Scientist: The target is a PqqD family protein from Brevundimonas: MNVSETFVADPEVVASEVDGGAALLDLRSSQYYGLNPVGAFVWDQIQTPKTLDALASAVADAFDVGVSDCRADIARLLEDFASAGVVQRHA

The starting antibody Fv, with chains H: and L: each numbered sequentially, is: VH: EVQLVQSGAEVKKPGESLKISCKGSGYEDELDLIGWVRQMPGKGLEWMGVILIELSKKRYSPSFQGQVTISADKSISTAYLQWSSLKASDTAMYYCARHDEVLSFGGEFETETVWGKGTTVTVSS VL: QSVLTQPPSASGTPGQRVTISCSGSSSNIGRQFVYWYQQLPGTAPKLFIYRNNDRPSGVPDRFSGSKSGTSASLAISGLRSEDEADYYCAAVDSEEKKRVFGTGTKVTVL

Predicted complex (target, then binder):
Amino acid sequence: MNVSETFVADPEVVASEVDGGAALLDLRSSQYYGLNPVGAFVWDQIQTPKTLDALASAVADAFDVGVSDCRADIARLLEDFASAGVVQRHA
Amino acid sequence: EVQLVQSGAEVKKPGESLKISCKGSGYEDELDLIGWVRQMPGKGLEWMGVILIELSKKRYSPSFQGQVTISADKSISTAYLQWSSLKASDTAMYYCARHDEVLSFGGEFETETVWGKGTTVTVSS
Amino acid sequence: QSVLTQPPSASGTPGQRVTISCSGSSSNIGRQFVYWYQQLPGTAPKLFIYRNNDRPSGVPDRFSGSKSGTSASLAISGLRSEDEADYYCAAVDSEEKKRVFGTGTKVTVL
């Protein structure tokens, strides 16, 4: 994952809020993906294209944690979103 | 606990219509995403399509578009697979399935996958 | 038309390690999560591996998944007679926008 790469939600994914998180519904595969509160926050942020650094900063601010404490977990989450096919990646 | 209950086995003749069902229970969320999979005798698994029951929003695999109709009745949490005119080649096992997965920040992963027991459809003269 | 290619069969004796390959492309296995299903005779498929290499609760740790490039692999260590079944890989294909299954591998315990 390079520094300038952006991630944006795939428009074909249906999303709904559920108890402090979100549900993502993928009509290509019958997959329901549950997101916890941090995951749901990241999903909301990527409704417009975002870099890893922008997302790490937004999470750090929203959840009162250090950027260095969450950056690796955010990067892994973004790779999981990509591997689930629910985001588009642009270099 | 999520369960998918499928309608019973069917023996039909070519040209007849058929509608088989998959009823979900145990859901806590309001959105039911149900996929259909065909398995012809002695063959592998084939993705047919999917329906989001609450919105009746659906997608077909290109191989099955125009060959079957996927529909739902949200009032009873039920998805349907329907043929207007069966062919002998429609003889198969038909499964419905739902795949739930958690994409957790912080590394905890969970999955719950539910398959119905299948509906055997036999089409012979 | 997209199909994930598996060997039609694999065999081993009790206690051996059996490996099943699954060959795909950059639009499916190369980009997407790989799943593995076990299907015992006369039953519905059961999920054994998700997210390339994770096991659902209740699946023995002798089952493991891996993925490299456009290929994936299921390994069964300590083979047992109850492992005799058909095994299918699966992934979403980003170009065809659908789930695709592997051709299936029948595992026989000798």

Colleague: All structures and binding effects here are computed by a model that scores the interface, not measured.

Scientist: What does H:H99I do in CDR-H3?

Colleague: H:His99 rests against target Gln31 and forms a backbone hydrogen bond with target Tyr32. The mutation gives a predicted loss, so the starting design remains the reference. Isoleucine keeps both interactions, which leaves the drop unexplained by the contacts.

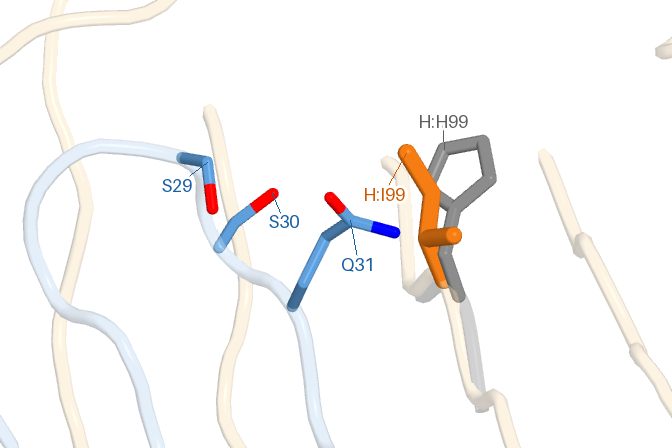
H:H99I is shown near target Ser29, Ser30 and Gln31, with the old side chain gray, the new one orange and target residues blue. Each close-up shows one of several predicted models, with close polar atoms joined by dashes; some don't hold up in repeat predictions, and the text doesn't count them.

Scientist: How about L:F33W, in CDR-L1?

Colleague: L:Phe33 lies on the target helix at Asp80, Ser83 and Ala84, bonding to the Ser83 backbone. The score is essentially unchanged, and the reference stays. Tryptophan preserves those contacts, so a larger ring seems to fit, although L:Tyr35 loses its hydrogen bond to target Gln31 and L:Lys97 its salt bridge to target Glu12.

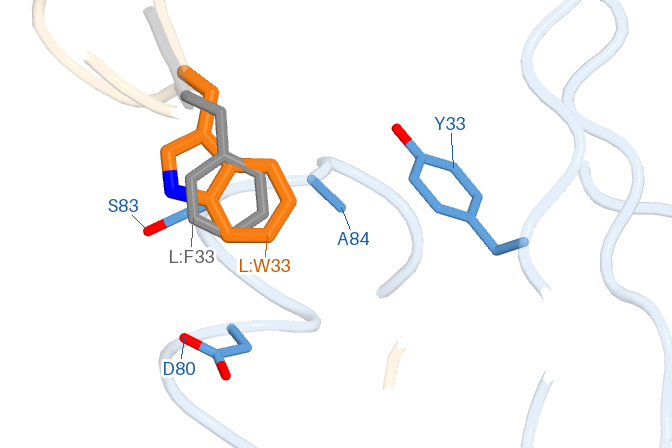
L:F33W is shown with target Tyr33, Asp80, Ser83 and Ala84.

Scientist: And a tryptophan in CDR-H3, H:V102W?

Colleague: H:Val102 only grazes target Gly34. This design comes out about level with the reference and is not kept. The indole covers target Gly34 and Leu35, but the salt bridge from L:Arg51 to target Asp80 disappears, perhaps offsetting the added contact.

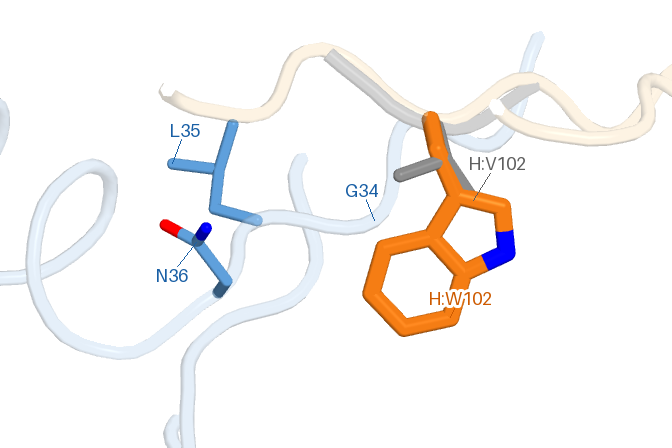
H:V102W appears beside target Gly34, Leu35 and Asn36.

Scientist: What happens when L:Y35F removes a hydroxyl from CDR-L1?

Colleague: L:Tyr35 hydrogen-bonds to target Gln31. The phenylalanine design is inferior by the score. Its ring still meets Gln31 but cannot supply that bond, and the salt bridge between L:Lys97 and target Glu12 also goes. The hydroxyl probably suits this polar neighbor.

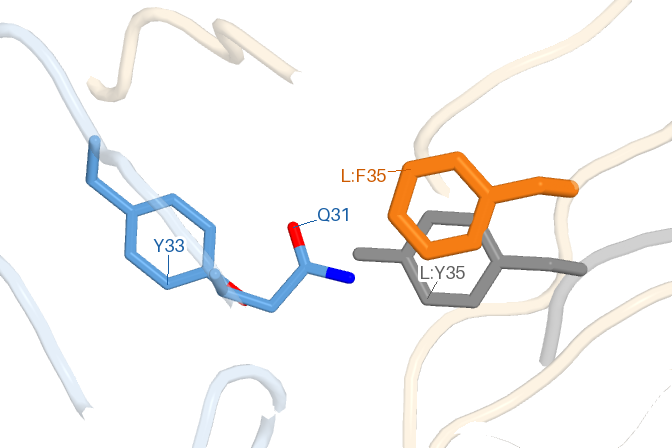
L:Y35F is drawn with target Gln31 and Tyr33.

Scientist: What comes of H:V102W + L:R31S?

Colleague: Both original residues are peripheral: H:Val102 brushes target Gly34, and L:Arg31 in CDR-L1 brushes target Ala82 and Ser83. The pair brings a predicted gain and becomes the reference. Tryptophan settles against Gly34, while serine remains marginal. H:Lys57 reaches target Val14, and H:Asp29 loses its hydrogen bond to target Tyr32. Since tryptophan alone is neutral, the benefit may come from the serine or from the combination.

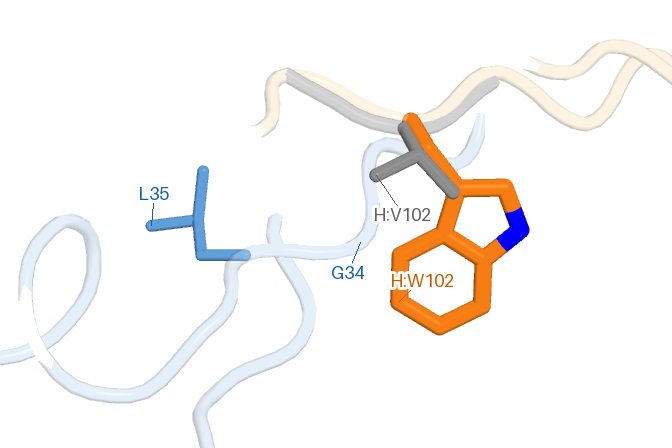
H:V102W is shown next to target Gly34 and Leu35.

Scientist: From there, how does L:Y35H fare?

Colleague: In this reference, L:Tyr35 leans against target Gln31. A predicted loss follows, so tyrosine stays. Histidine hardly reaches Gln31, suggesting that the smaller ring fills the space less well. L:Arg99 picks up contact with Gln31, but H:Lys57 leaves target Val14 and L:Lys97 loses its bridge to target Glu12.

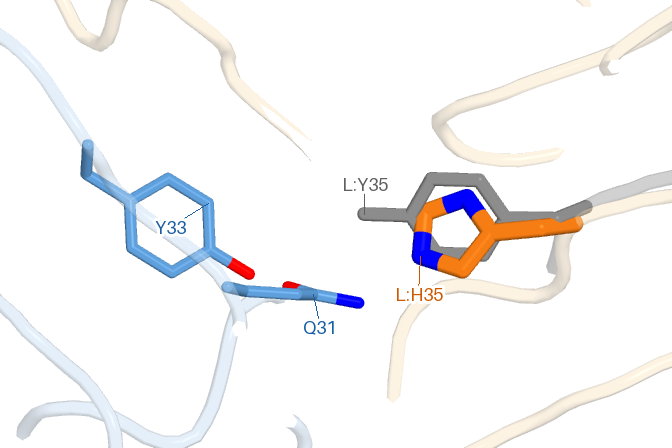
L:Y35H appears with target Gln31 and Tyr33.

Scientist: What about L:Q32R + L:K98A?

Colleague: L:Gln32 in CDR-L1 skims the target from Ala82 to Gly85, and L:Lys98 in CDR-L3 skims target Arg28. This design is superior by the score and takes over as the reference. Arginine lies against Gly85, while alanine stays at the fringe of Arg28. Some contacts shift elsewhere: H:Leu33 gains target Leu27, H:Trp47 gains target Ser30, and the L:Lys97 bridge to target Glu12 is among those lost. A positive charge may suit the end of the target helix, but neither mutation is isolated.

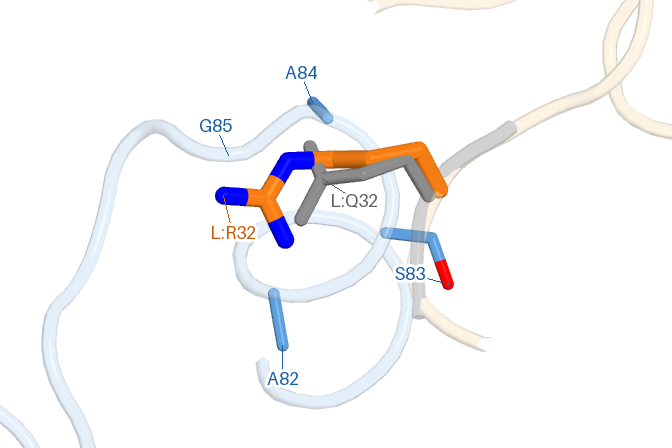
L:Q32R is shown by target Ala82, Ser83, Ala84 and Gly85.

Scientist: How does a small, branched residue do, with L:Y35V?

Colleague: L:Tyr35 now makes only light contact with target Gln31 and Tyr33. The predicted loss is large. Valine has no lasting contact with the target. Such faint contacts hardly explain the size of the drop, so tyrosine may also support the neighboring binder loops.

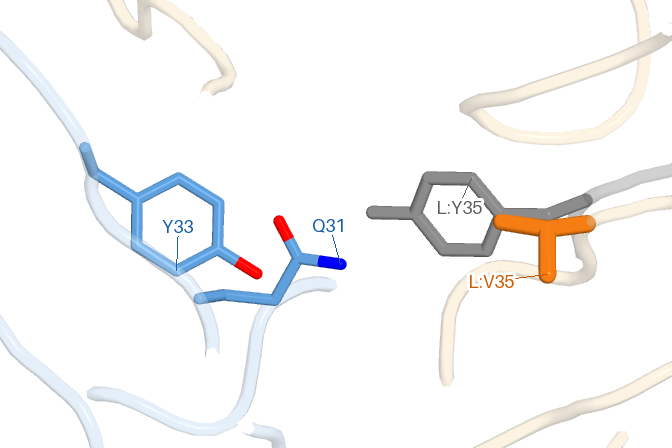
L:Y35V is drawn alongside target Gln31 and Tyr33.

Scientist: And changing both CDR-L1 aromatics, L:F33M + L:Y35L?

Colleague: L:Phe33 covers target Asp80, Ser83 and Ala84, while L:Tyr35 borders target Gln31 and Tyr33. By the score, the result is inferior to the reference. Neither replacement holds a steady contact, and the binder shifts position. CDR-H1 lets go of target Leu25 and Leu27 and meets Val18 and Ala23 instead. The rings may help set the binding orientation, though their roles cannot be separated here.

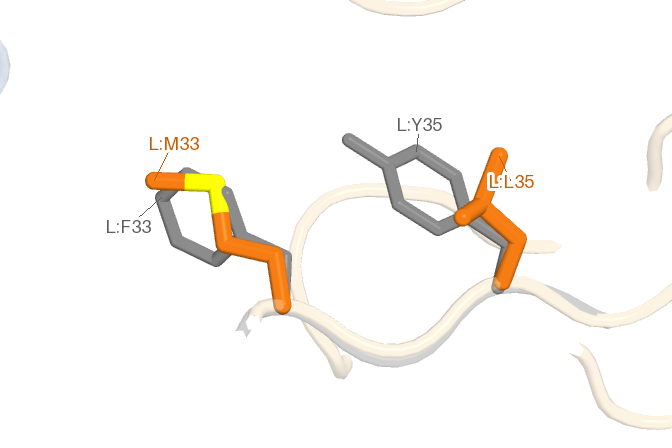
L:F33M + L:Y35L is shown with the old binder laid onto the new pose and no target residue close enough to draw.

Scientist: What is the prediction for H:G35S + L:F33I?

Colleague: H:Gly35 in CDR-H1 just reaches target Ser30, and L:Phe33 sits on the target helix as before. Together the mutations cause a large predicted loss. Serine stays marginal, while isoleucine keeps target Ser83 and Ala84 but misses Asp80. H:Trp47 gains a hydrogen bond to Ser30, and L:Arg99 loses its backbone bond to target Arg28. Either reduced helix coverage or strain from replacing glycine could be responsible.

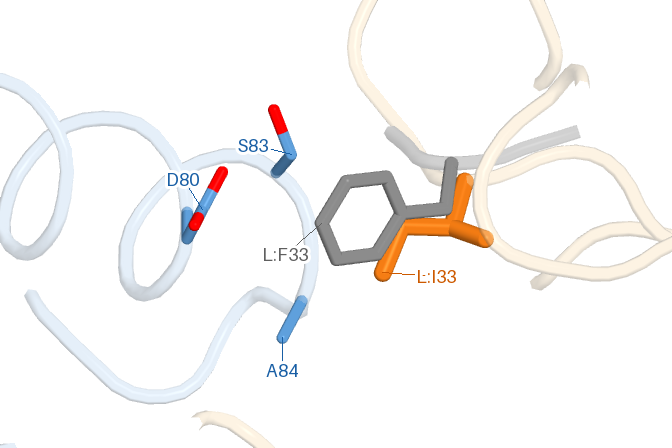
L:F33I appears against target Asp80, Ser83 and Ala84.

Scientist: Moving to CDR-H2, what does H:R59Y do?

Colleague: H:Arg59 forms a salt bridge with target Glu12 and lies along Leu27 and Arg28. There is no real predicted change, so arginine is retained. Tyrosine keeps the Leu27 and Arg28 contacts without the bridge, and L:Arg99 loses its backbone bond to Arg28. Covering this target loop may matter more than pairing the charge.

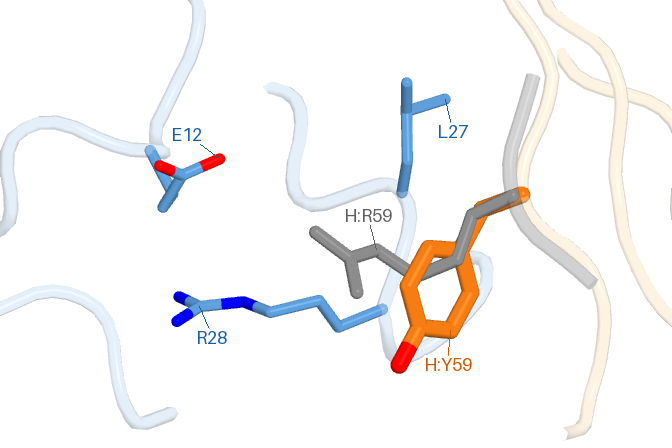
H:R59Y is shown with target Glu12, Leu27 and Arg28.

Scientist: How does H:E101W + L:Y35Q compare?

Colleague: H:Glu101 in CDR-H3 pairs its backbone with target Tyr32 and Gly34 and rests on target Tyr33. L:Tyr35 lightly touches target Gln31 and Tyr33. The design is far inferior by the score. Tryptophan keeps the old interactions and adds a hydrogen bond to Gln31, but the new glutamine has no stable target contact, and H:His99 loses its backbone bond to Tyr32. The bulky indole may disturb the strand pairing, though removing L:Tyr35 could account for much of the drop.

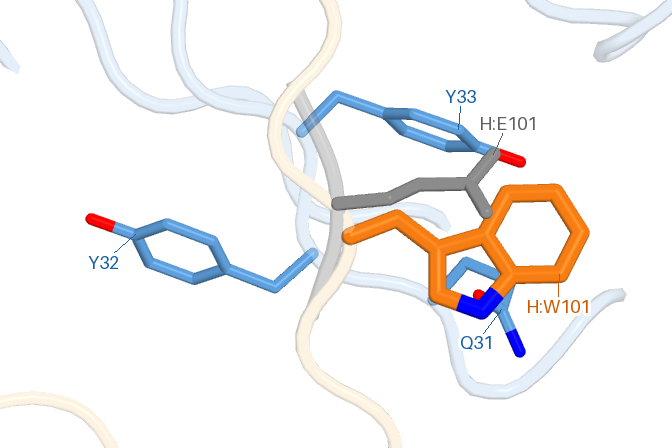
H:E101W is drawn with target Gln31, Tyr32 and Tyr33.

Scientist: What if that position keeps its charge, with H:E101D?

Colleague: H:Glu101 again starts with backbone bonds to target Tyr32 and Gly34 and contact with target Tyr33. Shortening it produces a predicted loss. Aspartate retains all of these, so the contacts offer no clear reason. Glutamate's extra length may place the charge more comfortably.

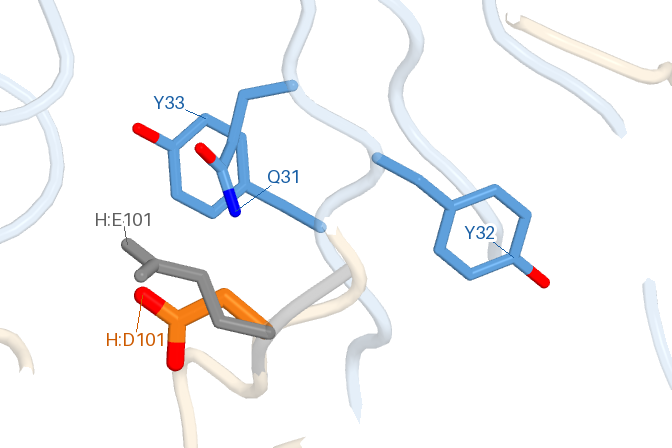
H:E101D appears beside target Gln31, Tyr32 and Tyr33.

Scientist: Where does H:L33F + H:F109K land?

Colleague: H:Leu33 in CDR-H1 nestles among target Leu25, Leu27, Ser30 and Gln31, while H:Phe109 in CDR-H3 grazes target Asp80. The design roughly ties with the reference and is not carried forward. The new phenylalanine trades Leu27 for target Tyr32, and lysine makes no persistent contact. H:Glu101 gains a hydrogen bond to Gln31 as H:Leu31 leaves Leu25, so the changes may cancel.

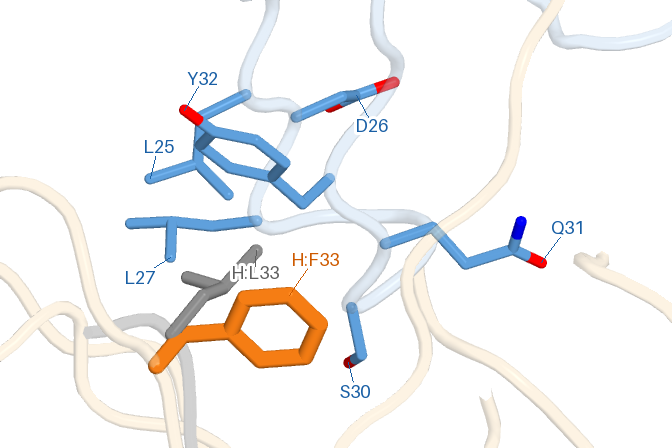
H:L33F is shown among target Leu25, Leu27, Ser30, Gln31 and Tyr32.

Scientist: What does H:H99I do on the current reference?

Colleague: H:His99 still touches target Gln31 and bonds to the backbone of target Tyr32. It is a predicted loss here too. This time isoleucine only brushes those residues and the backbone bond is gone. H:Leu33, H:Val50 and H:Lys57 also part from target Leu27, despite new hydrogen bonds elsewhere. Since isoleucine does worse with or without the backbone bond, histidine's flat, polar ring probably suits the site better.

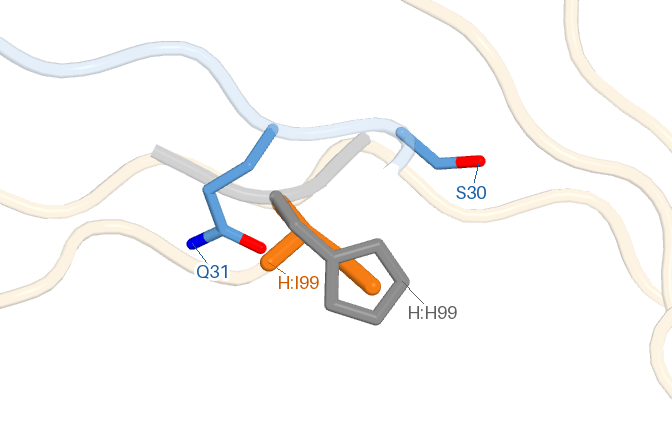
H:H99I is drawn near target Ser30 and Gln31.

Scientist: And H:L52P, in CDR-H2?

Colleague: H:Leu52 makes glancing contact with target Leu25. Proline is inferior by the score. It meets target Leu27, but H:Leu33 loses that same residue. Proline's constrained backbone may reshape the loop and unsettle the neighboring hydrophobic contacts.

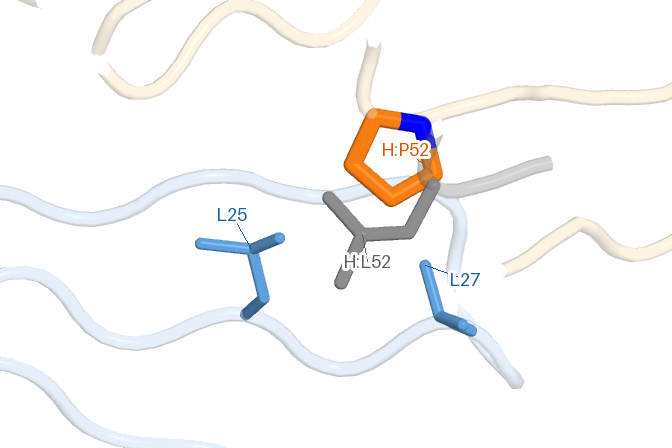
H:L52P appears with target Leu25 and Leu27.

Scientist: What does L:V92S do in CDR-L3?

Colleague: L:Val92 sits against target Ser29. The mutation yields a predicted gain, making this the new reference. Serine keeps that contact, while framework residue H:Trp47 gains a hydrogen bond to target Ser30 and H:Lys57 regains target Val14. A smaller, polar side chain may let this serine-rich target turn seat better. The H:Trp47 bond also appears in inferior designs, so it is unlikely to be the whole explanation.

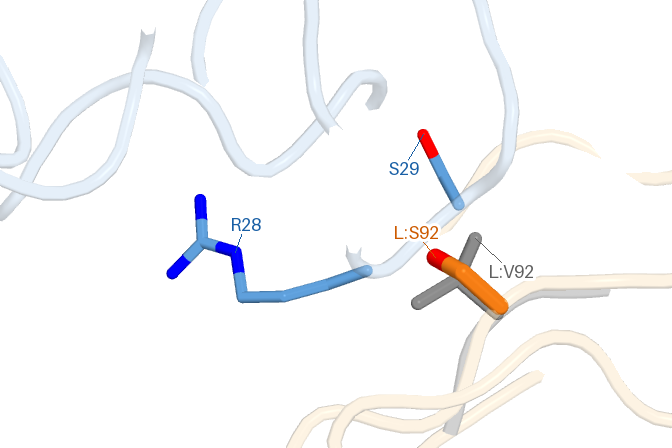
L:V92S is shown beside target Arg28 and Ser29.

Scientist: Which design is best overall?

Colleague: The one carrying H:V102W + L:R31S + L:Q32R + L:V92S + L:K98A. It is far superior to the start by the score, and its interface is predicted with confidence. Its sequence is: VH: EVQLVQSGAEVKKPGESLKISCKGSGYEDELDLIGWVRQMPGKGLEWMGVILIELSKKRYSPSFQGQVTISADKSISTAYLQWSSLKASDTAMYYCARHDEWLSFGGEFETETVWGKGTTVTVSS VL: QSVLTQPPSASGTPGQRVTISCSGSSSNIGSRFVYWYQQLPGTAPKLFIYRNNDRPSGVPDRFSGSKSGTSASLAISGLRSEDEADYYCAASDSEEKARVFGTGTKVTVL

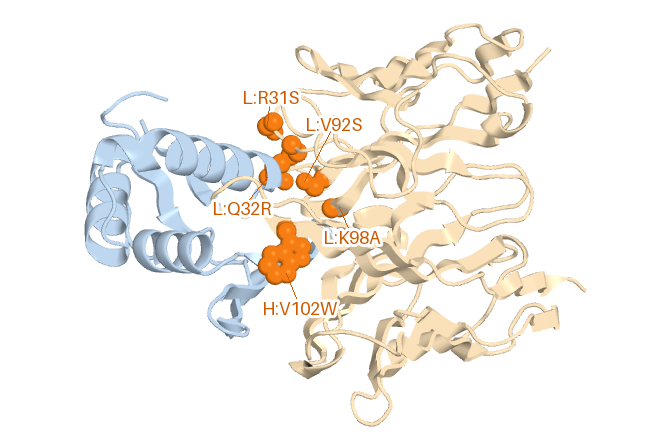
The whole final complex is shown with the target pale blue, the binder pale orange and the side chains that differ from the start as orange spheres.

Scientist: So what does this target want from a binder?

Colleague: The predictions favor a CDR-H3 that pairs its backbone with the target strand at Tyr32 and Gly34, through H:His99, H:Glu101 and H:Leu103. Side chains matter even there, with histidine preferred to isoleucine and glutamate to aspartate. H:Trp102 covers target Gly34 and Leu35. H:Leu103 and H:Phe105 add hydrophobic contact around target Phe81, Val38 and Ile74, although neither position is varied.

Around target Leu25 and Leu27, the favored designs place hydrophobic residues such as H:Leu31, H:Leu33 and H:Val50. The adjoining target turn, Arg28 to Ser30, takes hydrogen bonds from H:Trp47 and the CDR-L3 backbone, and favors small, polar L:Ser92 over valine. The target helix at Asp80 to Ala84 appears to want an aromatic ring, with L:Phe33 and tryptophan about equal. Salt bridges to target Glu12 look dispensable.

The predictions argue against replacing L:Tyr35, since every design that does so is inferior, even where its contacts look slight. They also disfavor proline in place of H:Leu52 and, on the evidence of paired mutations only, aliphatic replacements for L:Phe33. They favor preserving these residues and the strand pairing while adjusting the positions around them.